The target is methylmalonyl-CoA/ethylmalonyl-CoA epimerase from Anaerovirgula multivorans.

Target sequence: MGFCSFEMEGVNMKKIQIDHIGIAVKEIESAMNIFTKYFAGTIGEREVYANFGLVSQMLNFNNAGLEIMEPMDENGLIGKFIKNYGEGLHHISIRVENIVEEIACLSKDGYKPIGEPIHIHRGNSPEKVVFLNPKQFNGILIELIEVEQKPCPSGMVKD

Starting minibinder sequence: MSAEEVLAEVSEEDKQAVKDFLKISDEELEELVEYFLEGSEGRPLTSREKRYANMLGLAPRFF

All structures and binding effects here are model predictions, and experiments might show something different.

## Design 1

The binder mutations Asp14Glu, Ile24Val, Tyr35Arg and Leu56His give a large predicted loss against the starting design, which remains the incumbent. Binder Tyr35, on helix 3, lies across target Asn51, Phe52, Gly53, Asp73, Asn75 and Gly76 and hydrogen-bonds to Asp73. Arginine forms a salt bridge with that aspartate and reaches target Ala50 and Asn51, but gives up most of the packing. The other three positions keep or add contacts, so loss of the ring is a plausible cause, though it is not isolated.

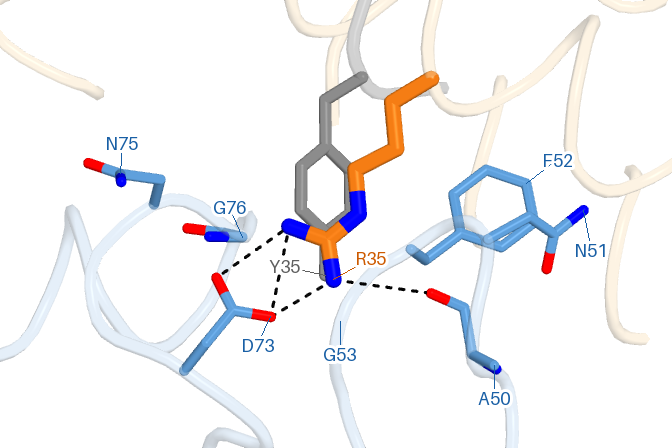
Tyr35Arg, with the old side chain in gray, the new one in orange, and target residues including Asn51, Phe52 and Asp73 in blue. Here and below, any dashes link polar atoms that lie close in one sampled model; the text counts only contacts that most of the models share.

## Design 2

With Ala17Trp, Glu28Gln, Tyr35Ser and Arg51Lys, predicted binding is greatly reduced, and no reliable complex emerges. In the incumbent, binder Arg51 on helix 4 hydrogen-bonds to target His20 and His91 and forms salt bridges with target Glu67 and Glu143. Lysine keeps the charge but lacks the broad guanidinium group that can serve so many partners. The smaller side chain at binder position 35 and the larger one at 17 may also contribute.

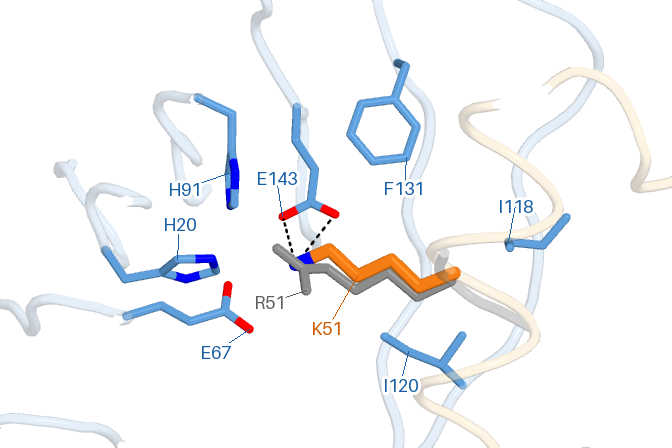
Arg51Lys among target His20, Glu67, His91 and Glu143.

## Design 3

Combining Leu22Ala, Leu32Trp, Tyr35Leu and Glu49Leu is predicted to impair binding severely. Binder Leu22 originally rests on target Phe81, and binder Leu32 on target Gly76 and Lys80. Alanine might leave a gap at the first site, and tryptophan might crowd the second. Neither new leucine can make a side-chain hydrogen bond to target Asp73 or Asn51. Without a dependable pose, these remain possibilities.

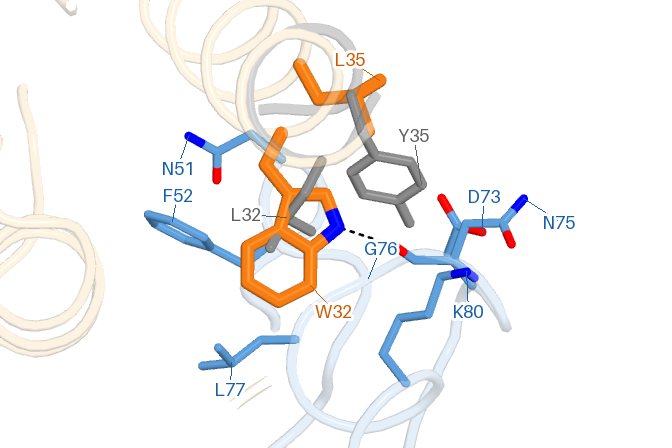
Tyr35Leu and Leu32Trp near target Phe52, Asp73, Gly76 and Lys80.

## Design 4

The single mutation Tyr52Lys makes the design far inferior by the score. Binder Tyr52, on helix 4, sits against target Tyr49, Phe52 and Leu54 while hydrogen-bonding to target Glu67. Lysine could in principle pair with the glutamate, but its placement is uncertain. The result suggests that this site needs the flat, hydrophobic ring as well as a polar tip.

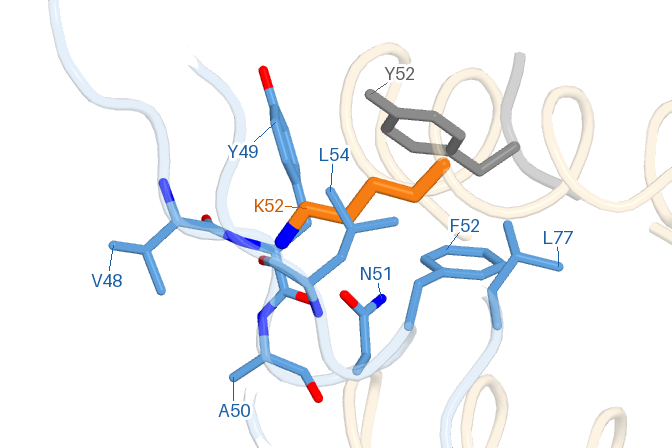
Tyr52Lys overlaid on the incumbent's pose, beside target Tyr49, Phe52 and Leu54.

## Design 5

Ala17Tyr alone produces a large predicted loss. The methyl group of binder Ala17, on helix 2, fits against target Ile114 and Asn133, and the tyrosine variant finds no convincing way to dock. An alanine in contact often marks a close approach between two proteins, so there is probably too little room for a ring.

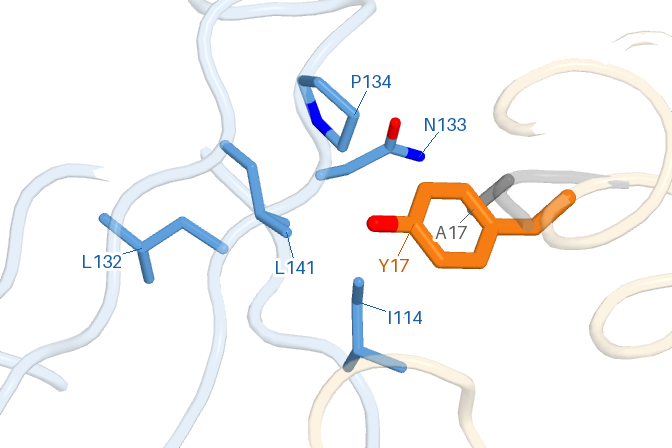
Ala17Tyr next to target Ile114, Asn133 and Pro134.

## Design 6

Predicted binding is sharply reduced by Ile24Arg, Ser47Asn, Lys50Tyr and Met55Glu together. Binder Met55 occupies a largely hydrophobic patch formed by target Leu77, His90, Phe131 and Leu141, where burying a carboxylate should be costly. Replacing binder Ser47 also puts its hydrogen bond to the backbone of target His121 at risk. The other two positions only graze the target. The new contacts are unresolved, and blame cannot be assigned.

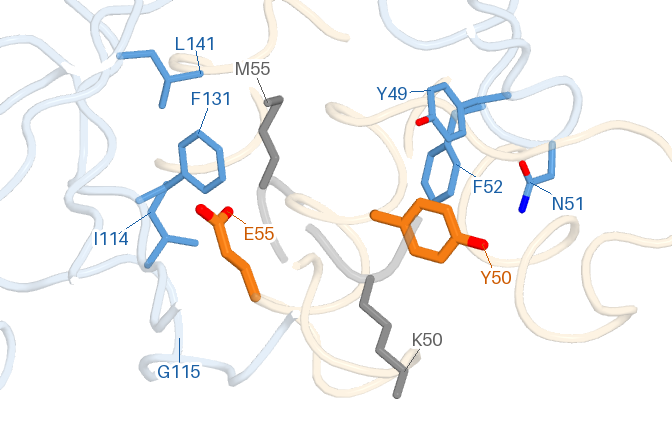
Met55Glu and Lys50Tyr superimposed on the incumbent's pose, with target Phe52, Phe131 and Leu141.

## Design 7

Phe21Tyr, Arg43Met, Arg48Glu and Glu49Pro bring a large predicted loss, with no trustworthy pose. Several explanations compete. Binder Arg48 pairs with target Glu67, which a glutamate would repel. Proline at binder position 49 may distort helix 4. Binder Phe21 nestles among target Phe81, His90, Pro134 and Leu141, where an added hydroxyl might lack space or a partner.

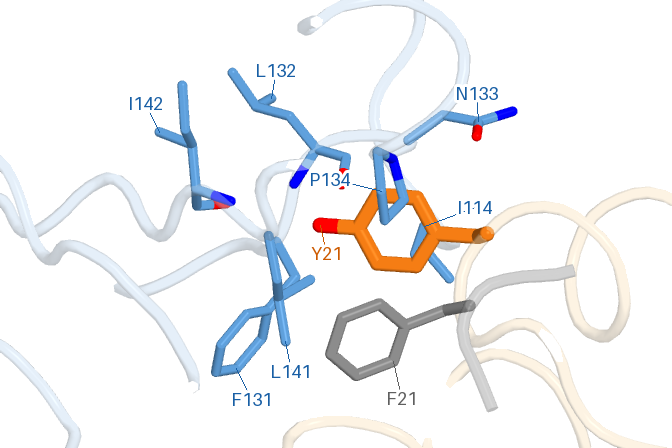
Phe21Tyr placed on the incumbent's pose, near target Phe131, Pro134 and Leu141.

## Design 8

On its own, Glu49Val is predicted to impair binding greatly. Binder Glu49 lies along target Tyr49, Asn51 and Phe52 and hydrogen-bonds to Asn51. The valine side chain is shorter, cannot form that bond and, being β-branched, suits a helix less well. Any of these could matter, since the variant's interface cannot be modelled reliably.

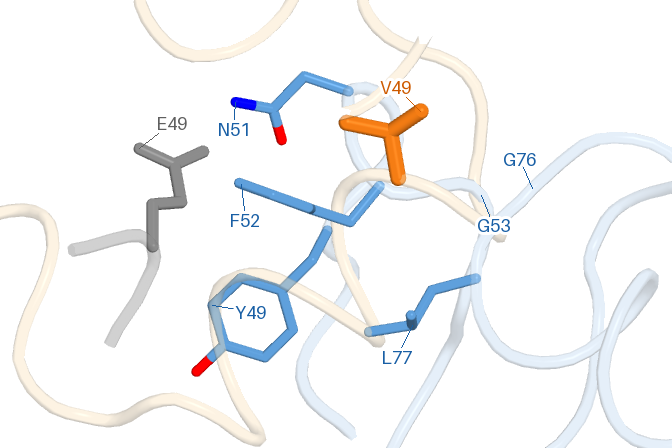
Glu49Val overlaid on the incumbent's pose, facing target Tyr49, Asn51 and Phe52.

## Design 9

A design bearing Leu22Ile, Leu32Tyr, Arg48Asn and Arg51Ser is far inferior by the score and has no well-defined bound position. Both binder arginines originally pair with target Glu67, and Arg51 also with target Glu143. Short, neutral replacements would probably leave these acids without their partners, although the mutations facing target Phe81 and Lys80 may add to the damage.

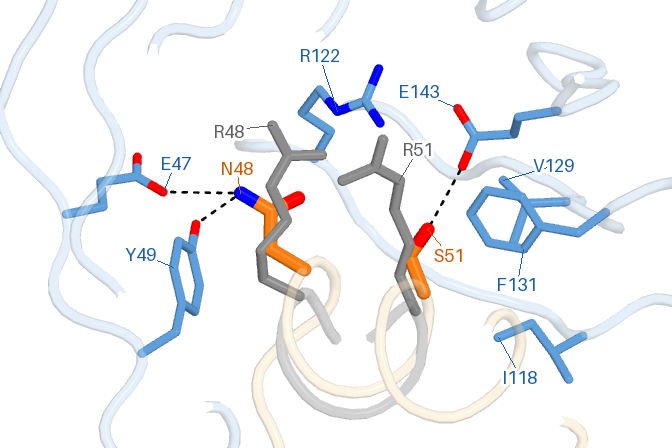
Arg51Ser and Arg48Asn with target Tyr49, Phe131 and Glu143.

## Design 10

Asn54Asp causes a large predicted loss. Binder Asn54, on helix 4, touches target Ile118, while the variant's contacts are uncertain. Aspartate has almost the same shape as asparagine, which points to charge as the problem. A carboxylate is likely to be poorly tolerated against a hydrophobic side chain, especially on a helix that also faces target glutamates.

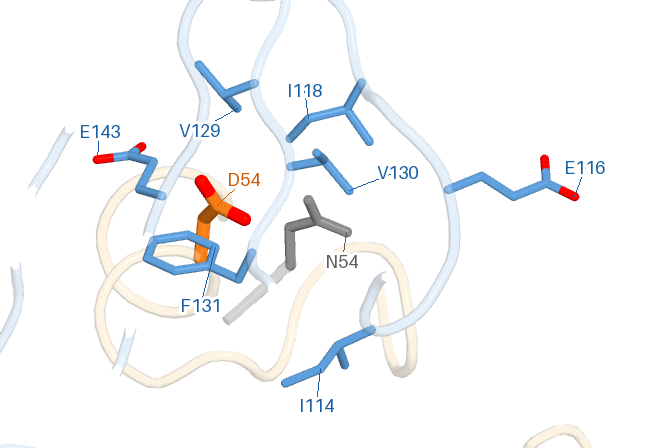
Asn54Asp set on the incumbent's pose, among target Glu116, Ile118, Phe131 and Glu143.

## Design 11

When Asp14Ser, Ala17Lys, Lys23Glu and Arg48Gln are combined, predicted binding is greatly reduced and docking is inconclusive. Glutamine cannot reproduce the salt bridge from binder Arg48 to target Glu67. Lysine may overfill binder position 17, as tyrosine appears to, and the charge reversal at binder position 23 alters a side chain resting on target Asn84 and Tyr85. These effects cannot be separated.

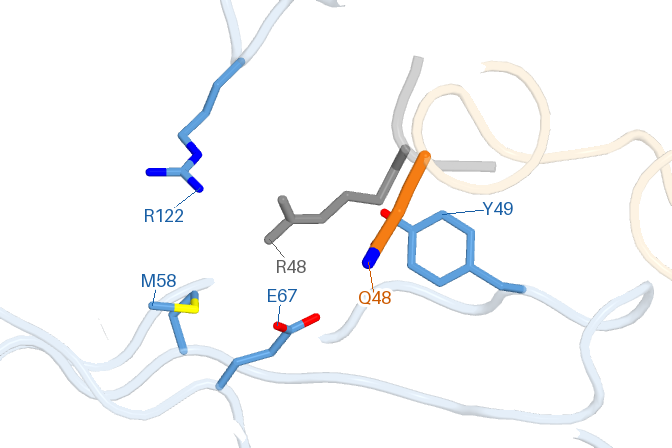
Arg48Gln superimposed on the incumbent's pose, beside target Tyr49, Glu67 and Arg122.

## Design 12

Asp14Tyr, Ala17Glu, Ile24Leu and Leu32Ile are together predicted to impair binding severely. Binder Asp14 and Ala17 both meet target Ile114, and Asp14 hydrogen-bonds to the backbone of target Gly115. Enlarging both could push helix 2 away from this loop. No reliable structure confirms that, and the two conservative mutations cannot be ruled out.

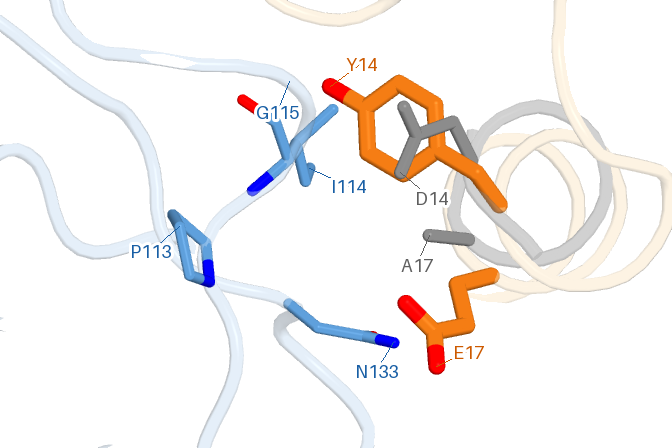
Asp14Tyr and Ala17Glu laid over the incumbent's pose, near target Ile114, Gly115 and Asn133.

## Design 13

The set Ala17Gly, Leu22His, Lys23Ile and Phe36Tyr yields a large predicted loss and leaves the binder's placement unclear. Glycine removes the methyl group that meets target Ile114 and may loosen helix 2. Binder Leu22 and Lys23 originally cover target Phe81, Asn84 and Tyr85, while binder Phe36 meets target Phe52. With three regions altered at once, the contacts single out no cause.

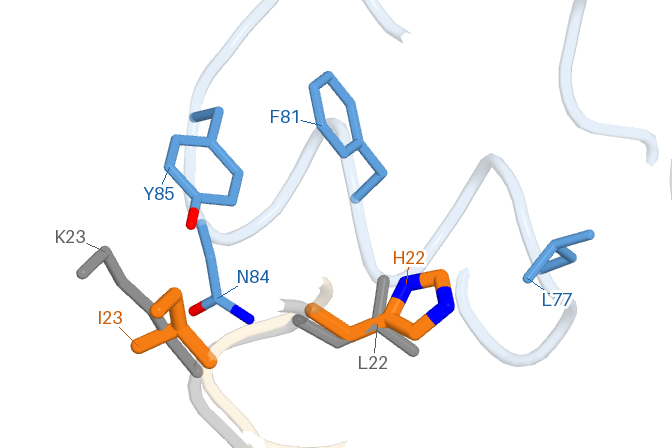
Leu22His and Lys23Ile overlaid on the incumbent's pose, with target Leu77, Phe81, Asn84 and Tyr85.

## Design 14

With only Ser40Gly changed, the design is far inferior by the score. Binder Ser40, on helix 3, hydrogen-bonds to target Asn51. Glycine has no hydroxyl and makes the backbone more flexible. The lost bond, a less stable helix or both may explain why the variant settles into no clear pose.

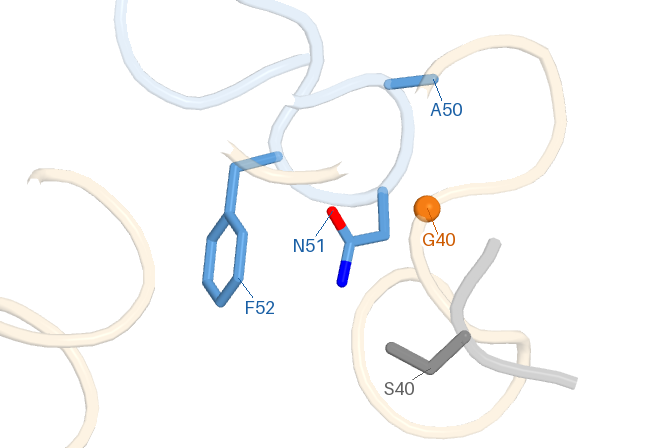
Ser40Gly placed on the incumbent's pose, beside target Ala50, Asn51 and Phe52.

## Design 15

Glu13Trp, Asp20Glu, Tyr35Ser and Asn54His leave predicted binding much reduced, without a credible complex. Tryptophan cannot keep the salt bridge between binder Glu13 and target Lys112, and serine is too small to span the target's Phe52 and Asp73 loops as binder Tyr35 does. Each design lacking this tyrosine has fared poorly, but always in the company of other mutations.

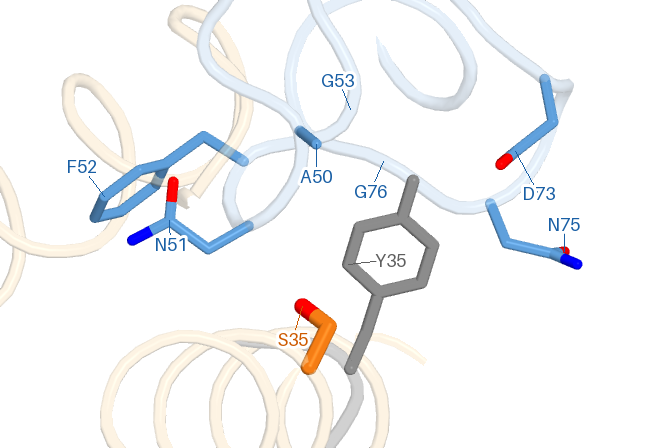
Tyr35Ser superimposed on the incumbent's pose, facing target Asn51, Phe52, Asp73 and Gly76.

## Design 16

Phe21Leu gives a predicted loss, though a milder one than the preceding designs. On binder helix 2, leucine retains the backbone hydrogen bond to target Tyr85 and the packing against target Pro134 and Leu141, but no longer reaches target Phe81 or His90. A new backbone hydrogen bond from binder Asp20 to target Tyr85 does not compensate. The pocket seems to need the larger ring to fill it.

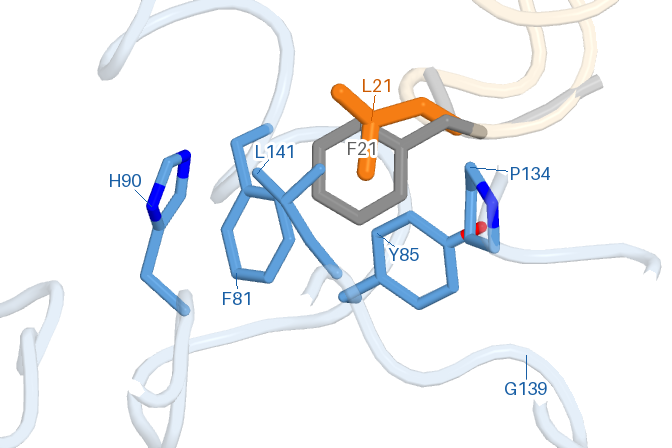
Phe21Leu among target Phe81, Tyr85, His90, Pro134 and Leu141.

## Design 17

Leu22His alone is predicted to improve binding, and this design becomes the incumbent. At the end of binder helix 2, histidine keeps the backbone hydrogen bond to target Asn84 and leans on target Leu77 instead of Phe81. Elsewhere, binder Phe36 gains a backbone-to-backbone hydrogen bond with target Asn51, and binder Lys50 settles against target Ile120, while binder Ala17, Ser47 and Arg51 lose some packing. The gain may therefore reflect a small shift of the whole binder. The same mutation appears in design 13, which shows why a losing combination says little about each member.

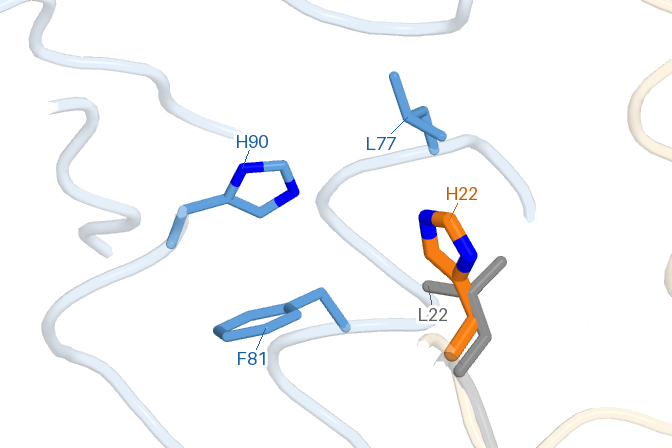
Leu22His beside target Leu77, Phe81 and His90.

## Design 18

Adding Ala17Ser, Phe36Leu, Met55Ser and Pro60Ile to the His22 incumbent results in a large predicted loss and an uncertain pose. Serine is unlikely to fill the space of binder Met55 against target His90, Phe131 and Leu141, and leucine removes the aromatic pairing of binder Phe36 with target Phe52. Lost hydrophobic packing is a reasonable inference, though the mutations facing target Ile114 and Ile118 could also count.

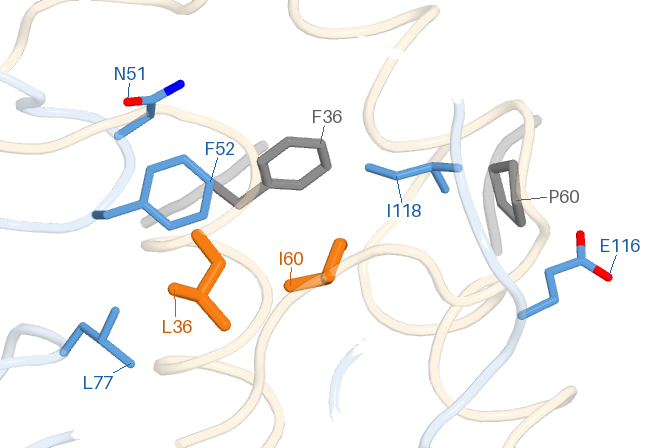
Pro60Ile and Phe36Leu overlaid on the incumbent's pose, with target Asn51, Phe52, Glu116 and Ile118.

## Design 19

His22Leu, Asn54Leu, Leu56Met and Ala59Pro together give a predicted gain, and all four are carried forward. Binder Asn54 touches target Ile118 and hydrogen-bonds to the backbone of target Glu116 in the incumbent. Leucine trades that bond for broader packing on target Ile118, Val129 and Phe131, a hydrophobic setting consistent with the poor result for aspartate. Binder Met56 keeps the contact with target Phe52 and extends to target Leu77, while the restored binder Leu22 returns to target Phe81. Binder Pro59, in a loop, makes no lasting contact.

Among other shifts, binder Asp20 gains a salt bridge with target Lys135, and binder Phe36 loses its backbone bond to target Asn51. Fuller packing along helix 4 is a likely source of the gain, but no mutation can be credited alone.

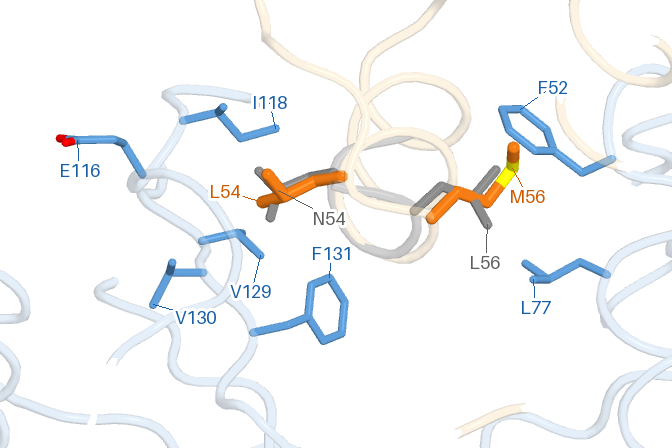
Asn54Leu and Leu56Met with target Phe52, Leu77, Ile118, Val129 and Phe131.

## The resulting binder

Design 19 is the best overall and is far superior to the starting design by the score, with a confidently modelled interface. Because binder position 22 has reverted, it differs from the start only by Asn54Leu, Leu56Met and Ala59Pro.

Final sequence: MSAEEVLAEVSEEDKQAVKDFLKISDEELEELVEYFLEGSEGRPLTSREKRYALMMGLPPRFF

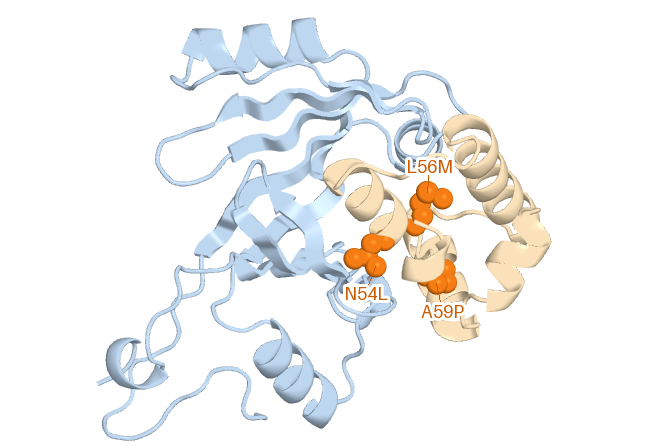
The whole final complex, with the target in pale blue, the binder in pale orange and the side chains that differ from the start as orange spheres.

## What the target wants

The predictions favor a binder whose helix 4 combines polar anchors with hydrophobic packing. Binder Arg48, Arg51 and Tyr52 engage target Glu67, with Arg51 also reaching target His20, His91 and Glu143. Beside them, nonpolar binder Leu54, Met55 and Met56 cover target Phe52, Leu77, Ile118, Val129, Phe131 and Leu141. On helix 3, binder Tyr35 and Phe36 lay aromatic rings against the target's Phe52 loop.

Single mutations give the firmest guidance. In the binder they favor a small residue at 17, phenylalanine over leucine at 21, tyrosine over lysine at 52, and Ser40 and Glu49 as hydrogen-bond partners for target Asn51. Binder position 22 accommodates histidine or leucine. Support for the arginines, the helix 3 rings and the nonpolar run at 54 to 56 rests on contacts and combined mutations, and is less certain.

The predictions argue against bulk at binder position 17, glycine at 40, valine at 49 and negative charge at 54. More tentatively, they disfavor acids at 48 or 55 and any trimming of binder Tyr35, Arg51 or Met55.